# Exploring a nanobody against a Halomonas sterol carrier protein

The target is an SCP-2 family sterol carrier protein from Halomonas, possibly a single domain of it.

Target sequence: MTPSTLDKLQTRFDAQAASGMDEVFQFHFSDANSHYLVVKDGSLAVEEGEHDAPSVTLKMSTDTLKGVMNGEINGMTAFMTGKLKATGNVMLATKLGSLFPVG

Starting nanobody, numbered sequentially along the chain: QVQLQESGGGLVQPGGSLRLSCAASGLSSNVLAMSWYRQAPGKERELVATTFIEPNRTQYADSVKGRFTISRDNAKNTVSLQMNSLKPEDTAVYYCNLFMAENNEFERYWGQGTQVTVSS

Folding the sequences together gives this model.
């Protein structure tokens, strides 16, 4: 994930939607280094690498992430078609749209 | 067991219409979307139309926008595809699909398919 992509996550984060959460979203990219998001009590931390116990793990290409963040790809359609895969607490993955609303 | 029963396929002339229907049974989990896909001989299966449960939205492939309409009846767990102004390139096997969250996994269920043939 490039620095500009990281900046977009921080900028789009909706702290109110994250109220009361204590979750870790692990991202595995097919074409970039892994990152994980720690969402706790309305705050976001974005870290490079692998978390020991993520709540949910998401797999995608960086092009897919970019398309979803730009609103070019519907996030749920990306799940349906396999461009975006989730393991673990998959219902938690469906909440990413509210945590990072498309502007 | 989730089961999907498609109906409504057949042979039609260009410009004609068909209505596909799919009844789902055995549901015990959250349905996230109901969709129609199609697969022409020698081609990959492609998404044609989707109805999302939450939010309640529809989405169509560009090639069918304005001609096809997806609808659902939540009480009967059915999804339908009204296909108007049919073209020879719409010829394919059409598959009903459920996208669900089940046992902390996304699950996909497919019908057996129904043939749609558009020929002059």
């Amino acid at each position: 994930m490039t620095p500009s992509t990281l900046d977009k996550l921080q900028t789009r984060f909706d702290a109110q939607a994250a109220s009361g959460m204590d979750e870790v979203f692990q991202f595995h990219f097919s074409d970039a280094n892994s990152h994980y998001l720690v969402v706790k009590d309305g705050s976001l931390a974005v870290e490079e690498g692998e978390h020991d116990a993520p709540s949910v793990t998401l797999k995608m290409s960086t092009d897919t992430l970019k398309g979803v963040m730009n609103g070019e790809i519907n996030g749920m359609t990306a799940f349906m078609t396999g461009k975006l895969k989730a393991t673990g607490n998959v219902m938690l993955a469906t909440k990413l749209g509210s945590l990072f609303p498309v502007g | 067991q989730v089961q999907l029963q498609e109906s409504g396929g057949g042979l039609v002339q260009p410009g004609g219409s068909l209505r596909l229907s799919c009844a789902a049974s055995g549901l015990s989990s959250n349905v996230l979307a109901m969709s129609w896909y199609r697969q022409a001989p020698g081609k990959e299966r492609e998404l044609v139309a989707t109805t999302f449960i939450e939010p309640n939205r529809t989405q169509y492939a560009d090639s069918v926008k304005g001609r096809f309409t997806i609808s659902r009846d939540n009480a009967k767990n059915t999804v339908s595809l009204q296909m108007n102004s049919l073209k020879p390139e719409d010829t394919a096997v059409y598959y009903c699909n459920l996208f669900m969250a089940e046992n902390n996994e996304f699950e996909r269920y497919w019908g057996q398919g129904t043939q749609v043939t558009v020929s002059s």

All structures and outcomes here come from computer predictions, not laboratory measurements.

## p.Ser35Tyr

What happens when a small CDR1 serine becomes tyrosine? The calculation strongly disfavors this variant. Binder Ser35 only grazes target Met80, and with tyrosine the nanobody has no reliable placement. A light contact need not mean spare room: the large ring probably crowds the space that receives the methionine. The starting design remains the incumbent, the best so far.

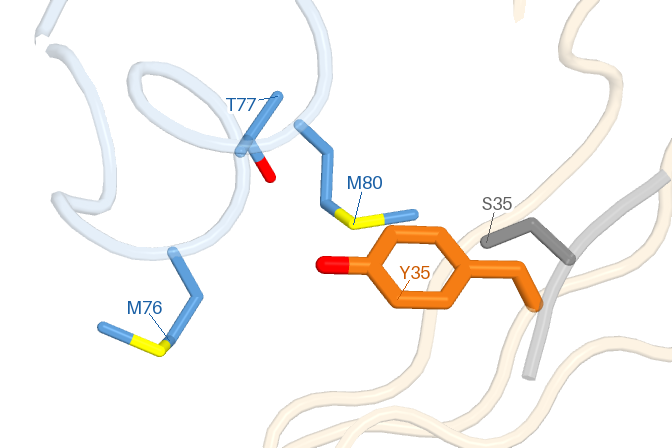
The p.Ser35Tyr mutation near target Met76, Thr77 and Met80, with the old side chain gray, the new one orange and target residues blue. Dashes in these pictures mark polar contacts in a single prediction; a bond that most other predictions lack is treated as absent in the text.

## p.Phe99Ile, p.Asn104Tyr and p.Phe106Tyr

How does CDR3 respond to an isoleucine and two tyrosines? The predicted effect is strongly negative. In the incumbent, Phe99 rests against target Met76, Phe79 and Met80, while Phe106 meets target Phe79, Val90 and Thr94. Binder Asn104 skims the target from Gly88 to Val90. The variant cannot be positioned with confidence. Removing one ring and adding a hydroxyl to the other may spoil this largely nonpolar fit, but no mutation can be singled out.

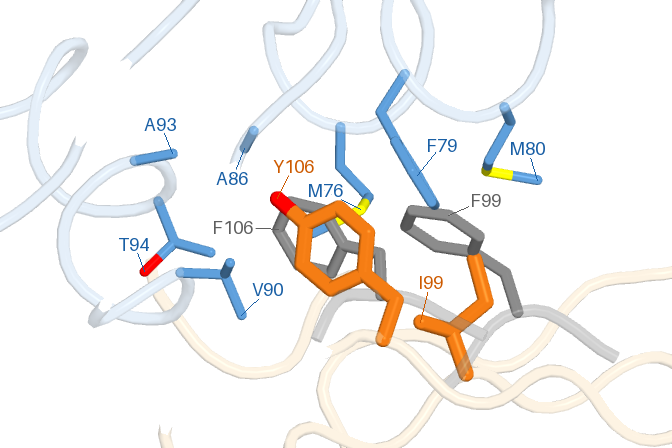
The p.Phe106Tyr and p.Phe99Ile mutations beside target Met76, Phe79, Met80, Val90 and Thr94.

## p.Phe99Ala and p.Arg108Pro

Can CDR3 trade two large side chains for alanine and proline? This pair is heavily disfavored, and its pose is uncertain. Alanine is too short to replace the binder's Phe99 ring against target Met76, Phe79 and Met80. Binder Arg108 hydrogen-bonds to the backbone of target Phe79 and Met80, whereas proline has no donor and constrains the loop. Either loss could matter.

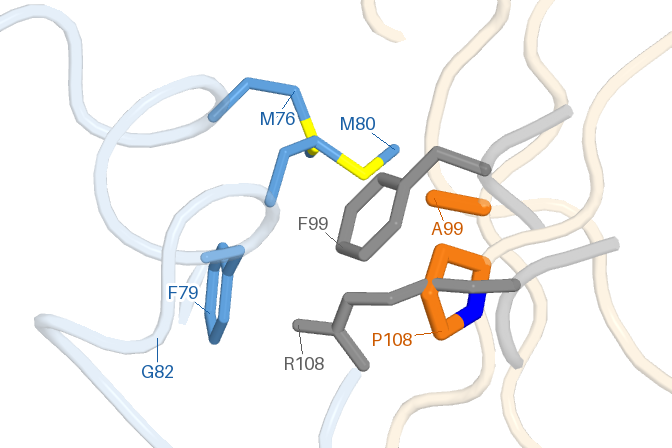
The p.Phe99Ala and p.Arg108Pro mutations with target Met76, Phe79, Met80 and Gly82.

## p.Arg108Phe

What if that CDR3 arginine alone becomes phenylalanine? The predicted effect is negative, and no dependable pose emerges. Phenylalanine offers a nonpolar surface, but cannot reproduce the arginine's hydrogen bonds to the backbone of target Phe79 and Met80. This suggests that bulk alone is insufficient at binder position 108.

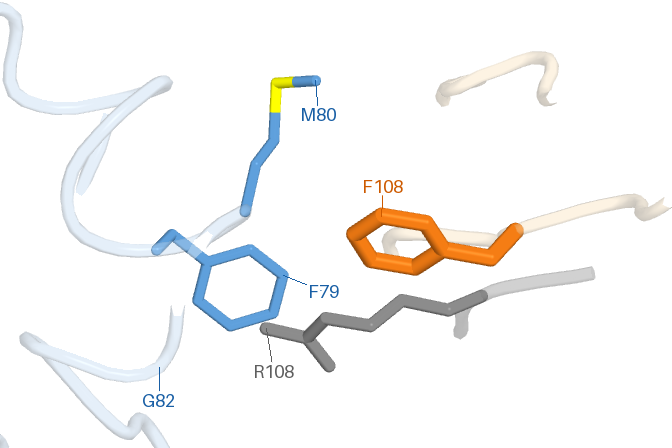
The p.Arg108Phe mutation next to target Phe79, Met80 and Gly82.

## p.Phe99Asn and p.Arg108Ile

How do the same CDR3 positions fare with asparagine and isoleucine? The calculation disfavors them by a wide margin, leaving the binder's placement unresolved. Polar asparagine replaces the ring that lay against target Met76, Phe79 and Met80, and nonpolar isoleucine replaces the donor to the target backbone. Both seem mismatched to their surroundings, though their effects cannot be separated.

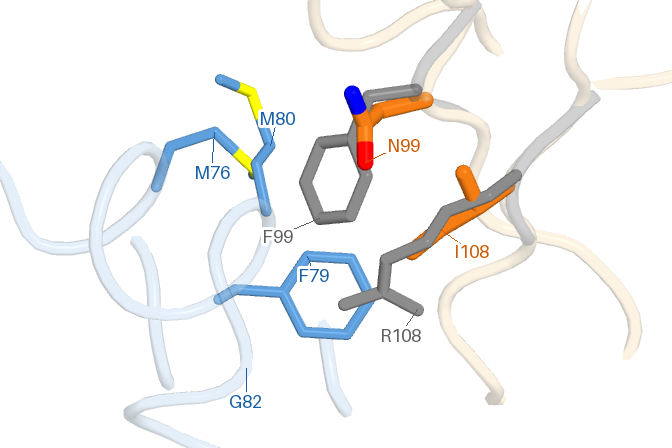
The p.Phe99Asn and p.Arg108Ile mutations near target Met76, Phe79, Met80 and Gly82.

## p.Leu32Ser, p.Asn104Leu and p.Glu105Asp

What follows from one mutation in CDR1 and two in CDR3? The predicted effect is large and negative. Binder Leu32 leans on target Met76, a nonpolar contact that serine is poorly equipped to keep. Binder Asn104 and Glu105 merely brush the target around Val90. Losing the leucine is a plausible cause, but the variant has no trustworthy pose to confirm it.

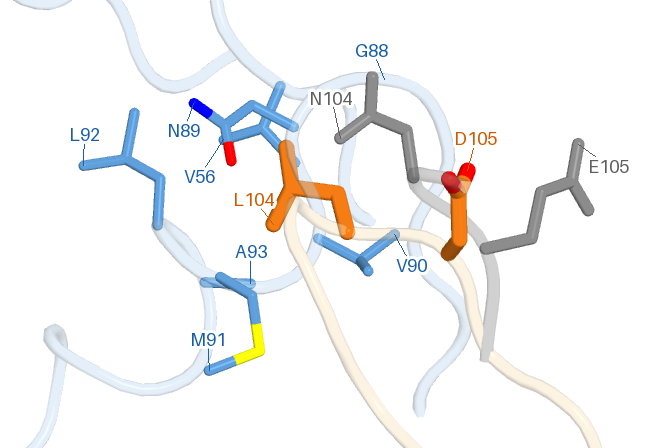
The p.Asn104Leu and p.Glu105Asp mutations near target Gly88, Asn89 and Val90, with the variant laid onto the earlier design's pose.

## p.Thr50Val

Does it matter if a CDR2 threonine becomes the similarly shaped valine? The variant is disfavored by the calculation. Binder Thr50 sits against target Met80, so replacing its hydroxyl with a methyl might seem harmless, yet the pose becomes uncertain. The contacts do not explain this; the hydroxyl may help organize the binder locally.

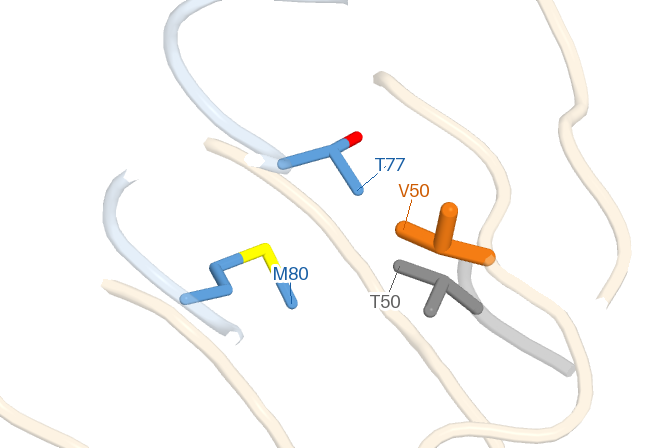
The p.Thr50Val mutation beside target Thr77 and Met80.

## p.Arg108His

What does histidine do at CDR3 position 108? The calculation favors it, and this variant becomes the incumbent. Binder His108 retains the hydrogen bond to the backbone of target Met80, gives up the one to Phe79, and also nestles against Met80. A compact ring that can donate a hydrogen bond apparently suits this spot, where phenylalanine supplies only the ring.

Elsewhere, binder Asn104 settles against target Gly88 and forms a backbone-to-backbone hydrogen bond with it. Binder Glu105 reaches target Thr87, while binder Phe52 loses touch with target Asn74. The benefit may therefore extend beyond the mutated residue.

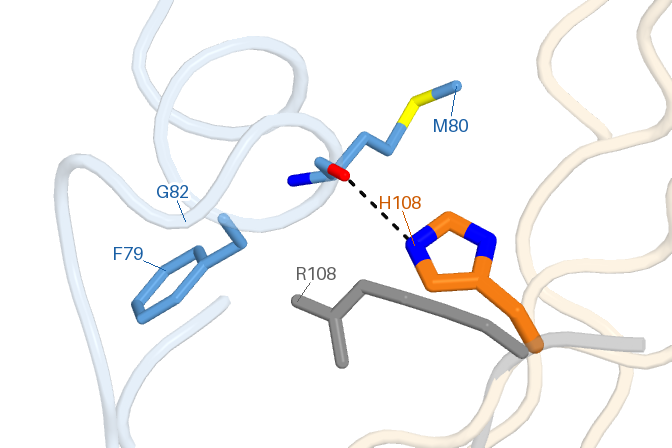
The p.Arg108His mutation with target Phe79, Met80 and Gly82.

## p.Leu32Pro and p.Asn104Leu

What about proline in CDR1 together with leucine in CDR3? The predicted effect is sharply negative. Binder Leu32, now touching target Met91, gives way to a proline that meets Met76, Met91 and Thr94. Binder Leu104 preserves both the contact and the backbone hydrogen bond with target Gly88. However, framework Leu47 loses target Met80. That loss, or strain from proline, may contribute, but the contacts alone do not account for so large a drop.

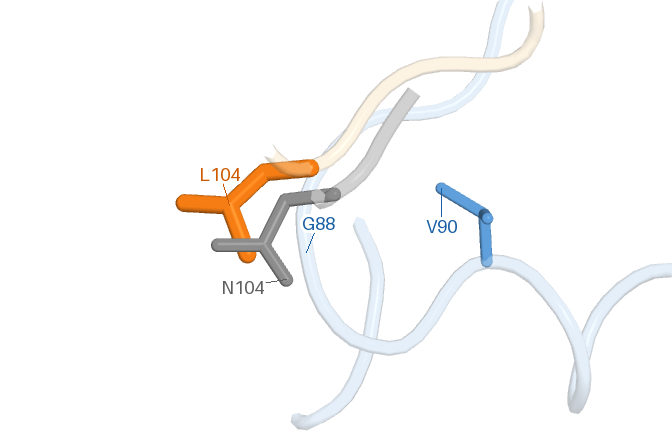
The p.Asn104Leu mutation near target Gly88 and Val90.

## p.Phe52Met and p.Arg57Ser

How does CDR2 take to methionine and serine? The predicted effect is positive, so both mutations join His108 in the new incumbent. Binder Phe52 touches target Met76 and Met80, whereas Met52 keeps only Met76. Binder Arg57 grazes target Asn74, and Ser57 has no lasting contact. The gain thus comes despite reduced contact. A flexible methionine may fit more comfortably, or removing the long, charged arginine may help; the pairing leaves this open.

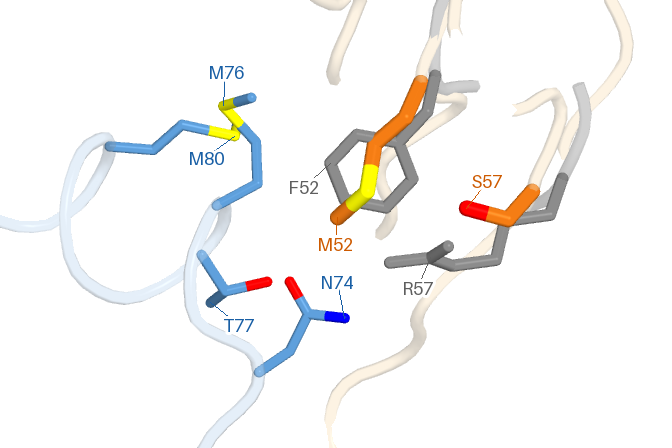
The p.Phe52Met and p.Arg57Ser mutations with target Asn74, Met76, Thr77 and Met80.

## p.Phe99Trp

What does a larger aromatic ring do at CDR3 position 99? Tryptophan is strongly disfavored, and no convincing pose remains. Binder Phe99 fits among target Met76, Phe79 and Met80, where the wider indole may not be accommodated. This lone mutation shows that the position is sensitive. Together with the earlier variants, it suggests a need for both nonpolar character and a particular shape.

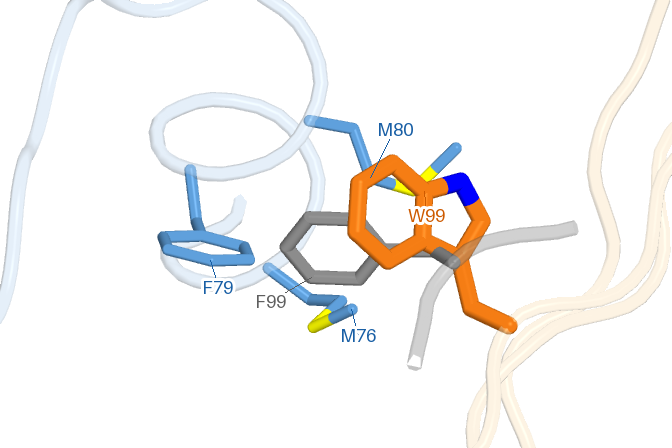
The p.Phe99Trp mutation beside target Met76, Phe79 and Met80.

## p.Met52Leu, p.Asn104Arg and p.Phe106Tyr

How does a CDR2 leucine combine with arginine and tyrosine in CDR3? The calculation comes out heavily against this variant and cannot place it reliably. In the incumbent, Met52 touches target Met76, Asn104 bonds through its backbone to target Gly88, and Phe106 lies against target Phe79, Ala86, Val90 and Thr94. Tyrosine could push a hydroxyl into that mostly nonpolar patch. Both variants containing it also alter binder Asn104, however, so the cause stays uncertain.

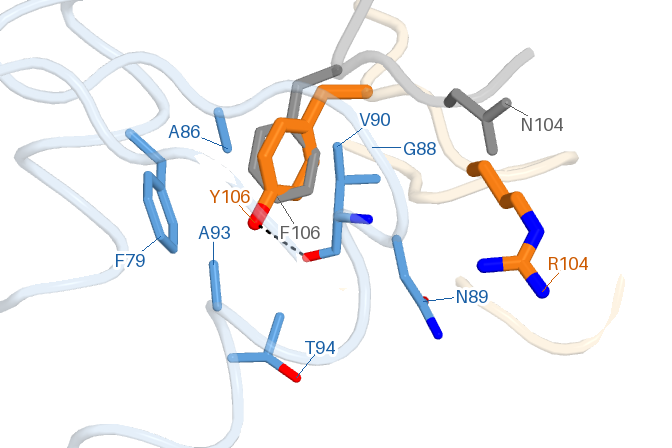
The p.Phe106Tyr and p.Asn104Arg mutations near target Phe79, Ala86, Gly88, Val90 and Thr94.

## p.Pro55Gly

What happens when a rigid CDR2 proline becomes flexible glycine? The predicted effect is essentially neutral. Neither residue makes sustained contact with the target, and the extra backbone freedom seems to matter little. The incumbent keeps Pro55.

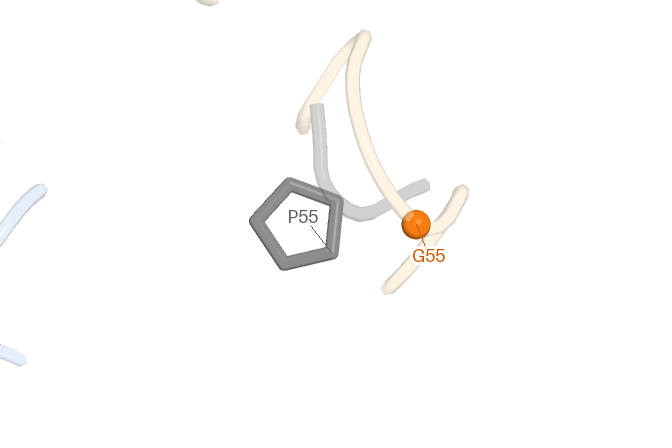
The p.Pro55Gly mutation, with no target residue close enough to be drawn.

## p.Gln59Tyr, p.Phe99Asn and p.Ala101Ser

What comes of tyrosine in CDR2 with two polar residues in CDR3? The predicted effect is very negative, with no well-defined pose. Binder Gln59, originally hydrogen-bonded to target Thr77, lies against Asn74 in the incumbent. Binder Phe99 covers target Met76, Phe79 and Met80, and Ala101 meets target Met91. Asparagine and serine probably suit those oily partners poorly, although the bulkier tyrosine may also contribute.

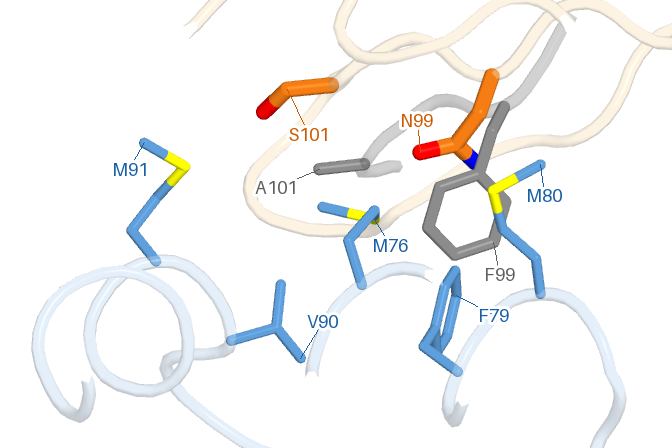
The p.Phe99Asn and p.Ala101Ser mutations with target Met76, Phe79, Met80, Val90 and Met91.

## p.Phe106Val and p.His108Met

Can valine and methionine stand in for two CDR3 rings? The pair is strongly disfavored by the calculation, and the binder's position becomes doubtful. Valine is nonpolar but probably too short to span target Phe79, Ala86, Val90 and Thr94 as binder Phe106 does. Methionine could touch target Met80, but its side chain cannot donate the hydrogen bond that binder His108 provides. Either change could be responsible.

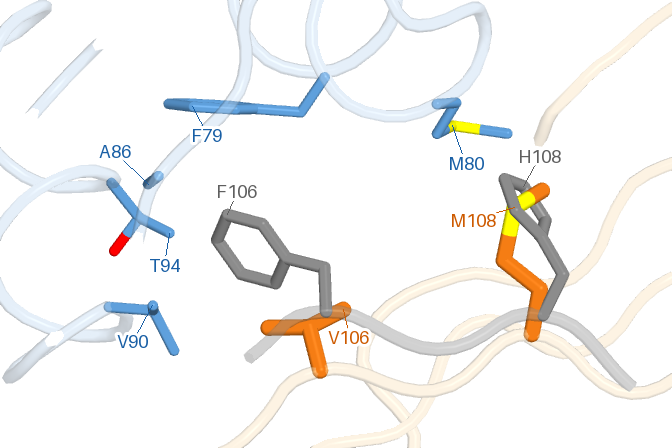
The p.Phe106Val and p.His108Met mutations near target Phe79, Met80, Ala86, Val90 and Thr94, with the variant laid onto the earlier design's pose.

## p.Met52Ile, p.Thr58Leu and p.Glu107Lys

What do two aliphatic residues in CDR2 and a charge reversal in CDR3 bring? This variant is favored, and all three mutations pass into the incumbent. Binder Ile52 maintains the contact that methionine made with target Met76. Binder positions 58 and 107 have no persistent target contact before or after, and the backbone hydrogen bond between binder Asn104 and target Gly88 disappears. These contacts leave the improvement unexplained, and no single mutation can take the credit.

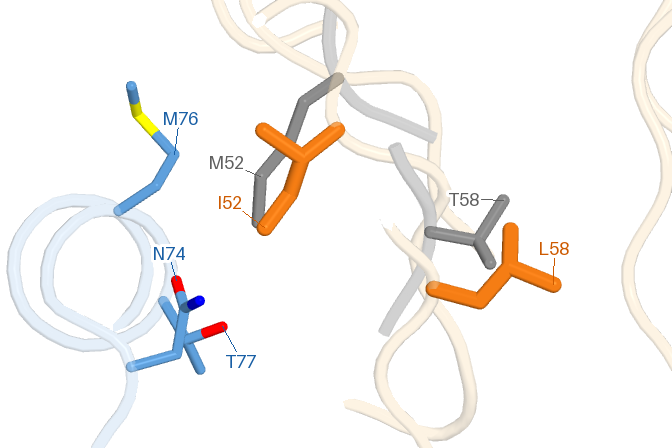
The p.Met52Ile and p.Thr58Leu mutations beside target Asn74, Met76 and Thr77.

## p.Ser29Gly, p.Pro55Gly and p.Asn56Gly

How do glycines spread across CDR1 and CDR2 affect the design? The calculation is about indifferent to them. None of these binder positions engages the target consistently, with either the old residue or the new, which probably explains the tolerance. The incumbent is retained.

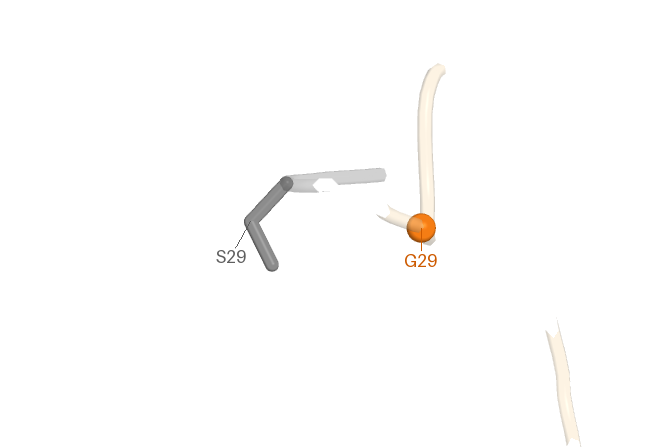
The p.Ser29Gly mutation, with the old binder laid onto the new pose and no target residue close enough to be drawn.

## The resulting design

The best design overall carries p.Phe52Ile, p.Arg57Ser, p.Thr58Leu, p.Glu107Lys and p.Arg108His. The calculation favors it far above the starting nanobody and models its interface with confidence.

Final sequence: QVQLQESGGGLVQPGGSLRLSCAASGLSSNVLAMSWYRQAPGKERELVATTIIEPNSLQYADSVKGRFTISRDNAKNTVSLQMNSLKPEDTAVYYCNLFMAENNEFKHYWGQGTQVTVSS

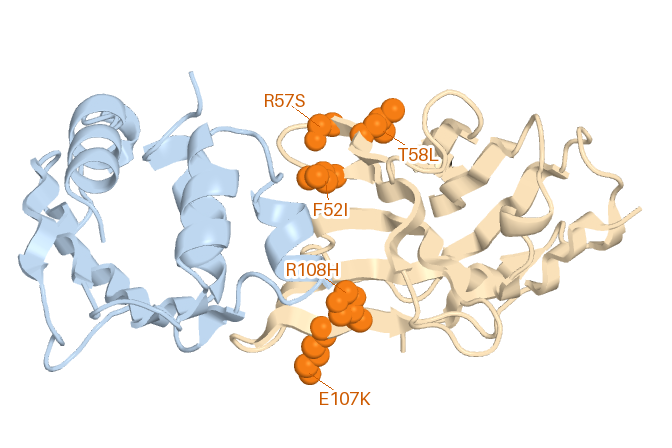
The final complex, with the target pale blue, the binder pale orange and side chains that differ from the start shown as orange spheres.

## What this target wants from a binder

The predictions favor close nonpolar coverage of the target's helical residues Met76, Phe79 and Met80, extending to Val90, Met91 and Thr94. Binder Phe99 and Phe106 span much of this surface, and every variant replacing either is strongly disfavored, though only position 99 is changed alone. Around them, binder Leu32 and Ile52 meet target Met76, Ala33 and Leu47 meet target Met80, and Ala101 meets target Met91. At the edges, binder Gln59 touches target Asn74 and binder Asn104 touches target Gly88.

At binder position 108, the predictions favor histidine, which both lies against target Met80 and hydrogen-bonds to its backbone. They also favor serine over tyrosine at binder position 35 and threonine over valine at 50. Position 52 can do without an aromatic ring, while the noncontacting positions 29, 55 and 56 tolerate glycine.

The calculations argue against adding bulk near target Met80, shrinking the binder's central phenylalanines or making them polar, and removing the donor at binder position 108. Touching more of the target does not by itself improve the predicted outcome.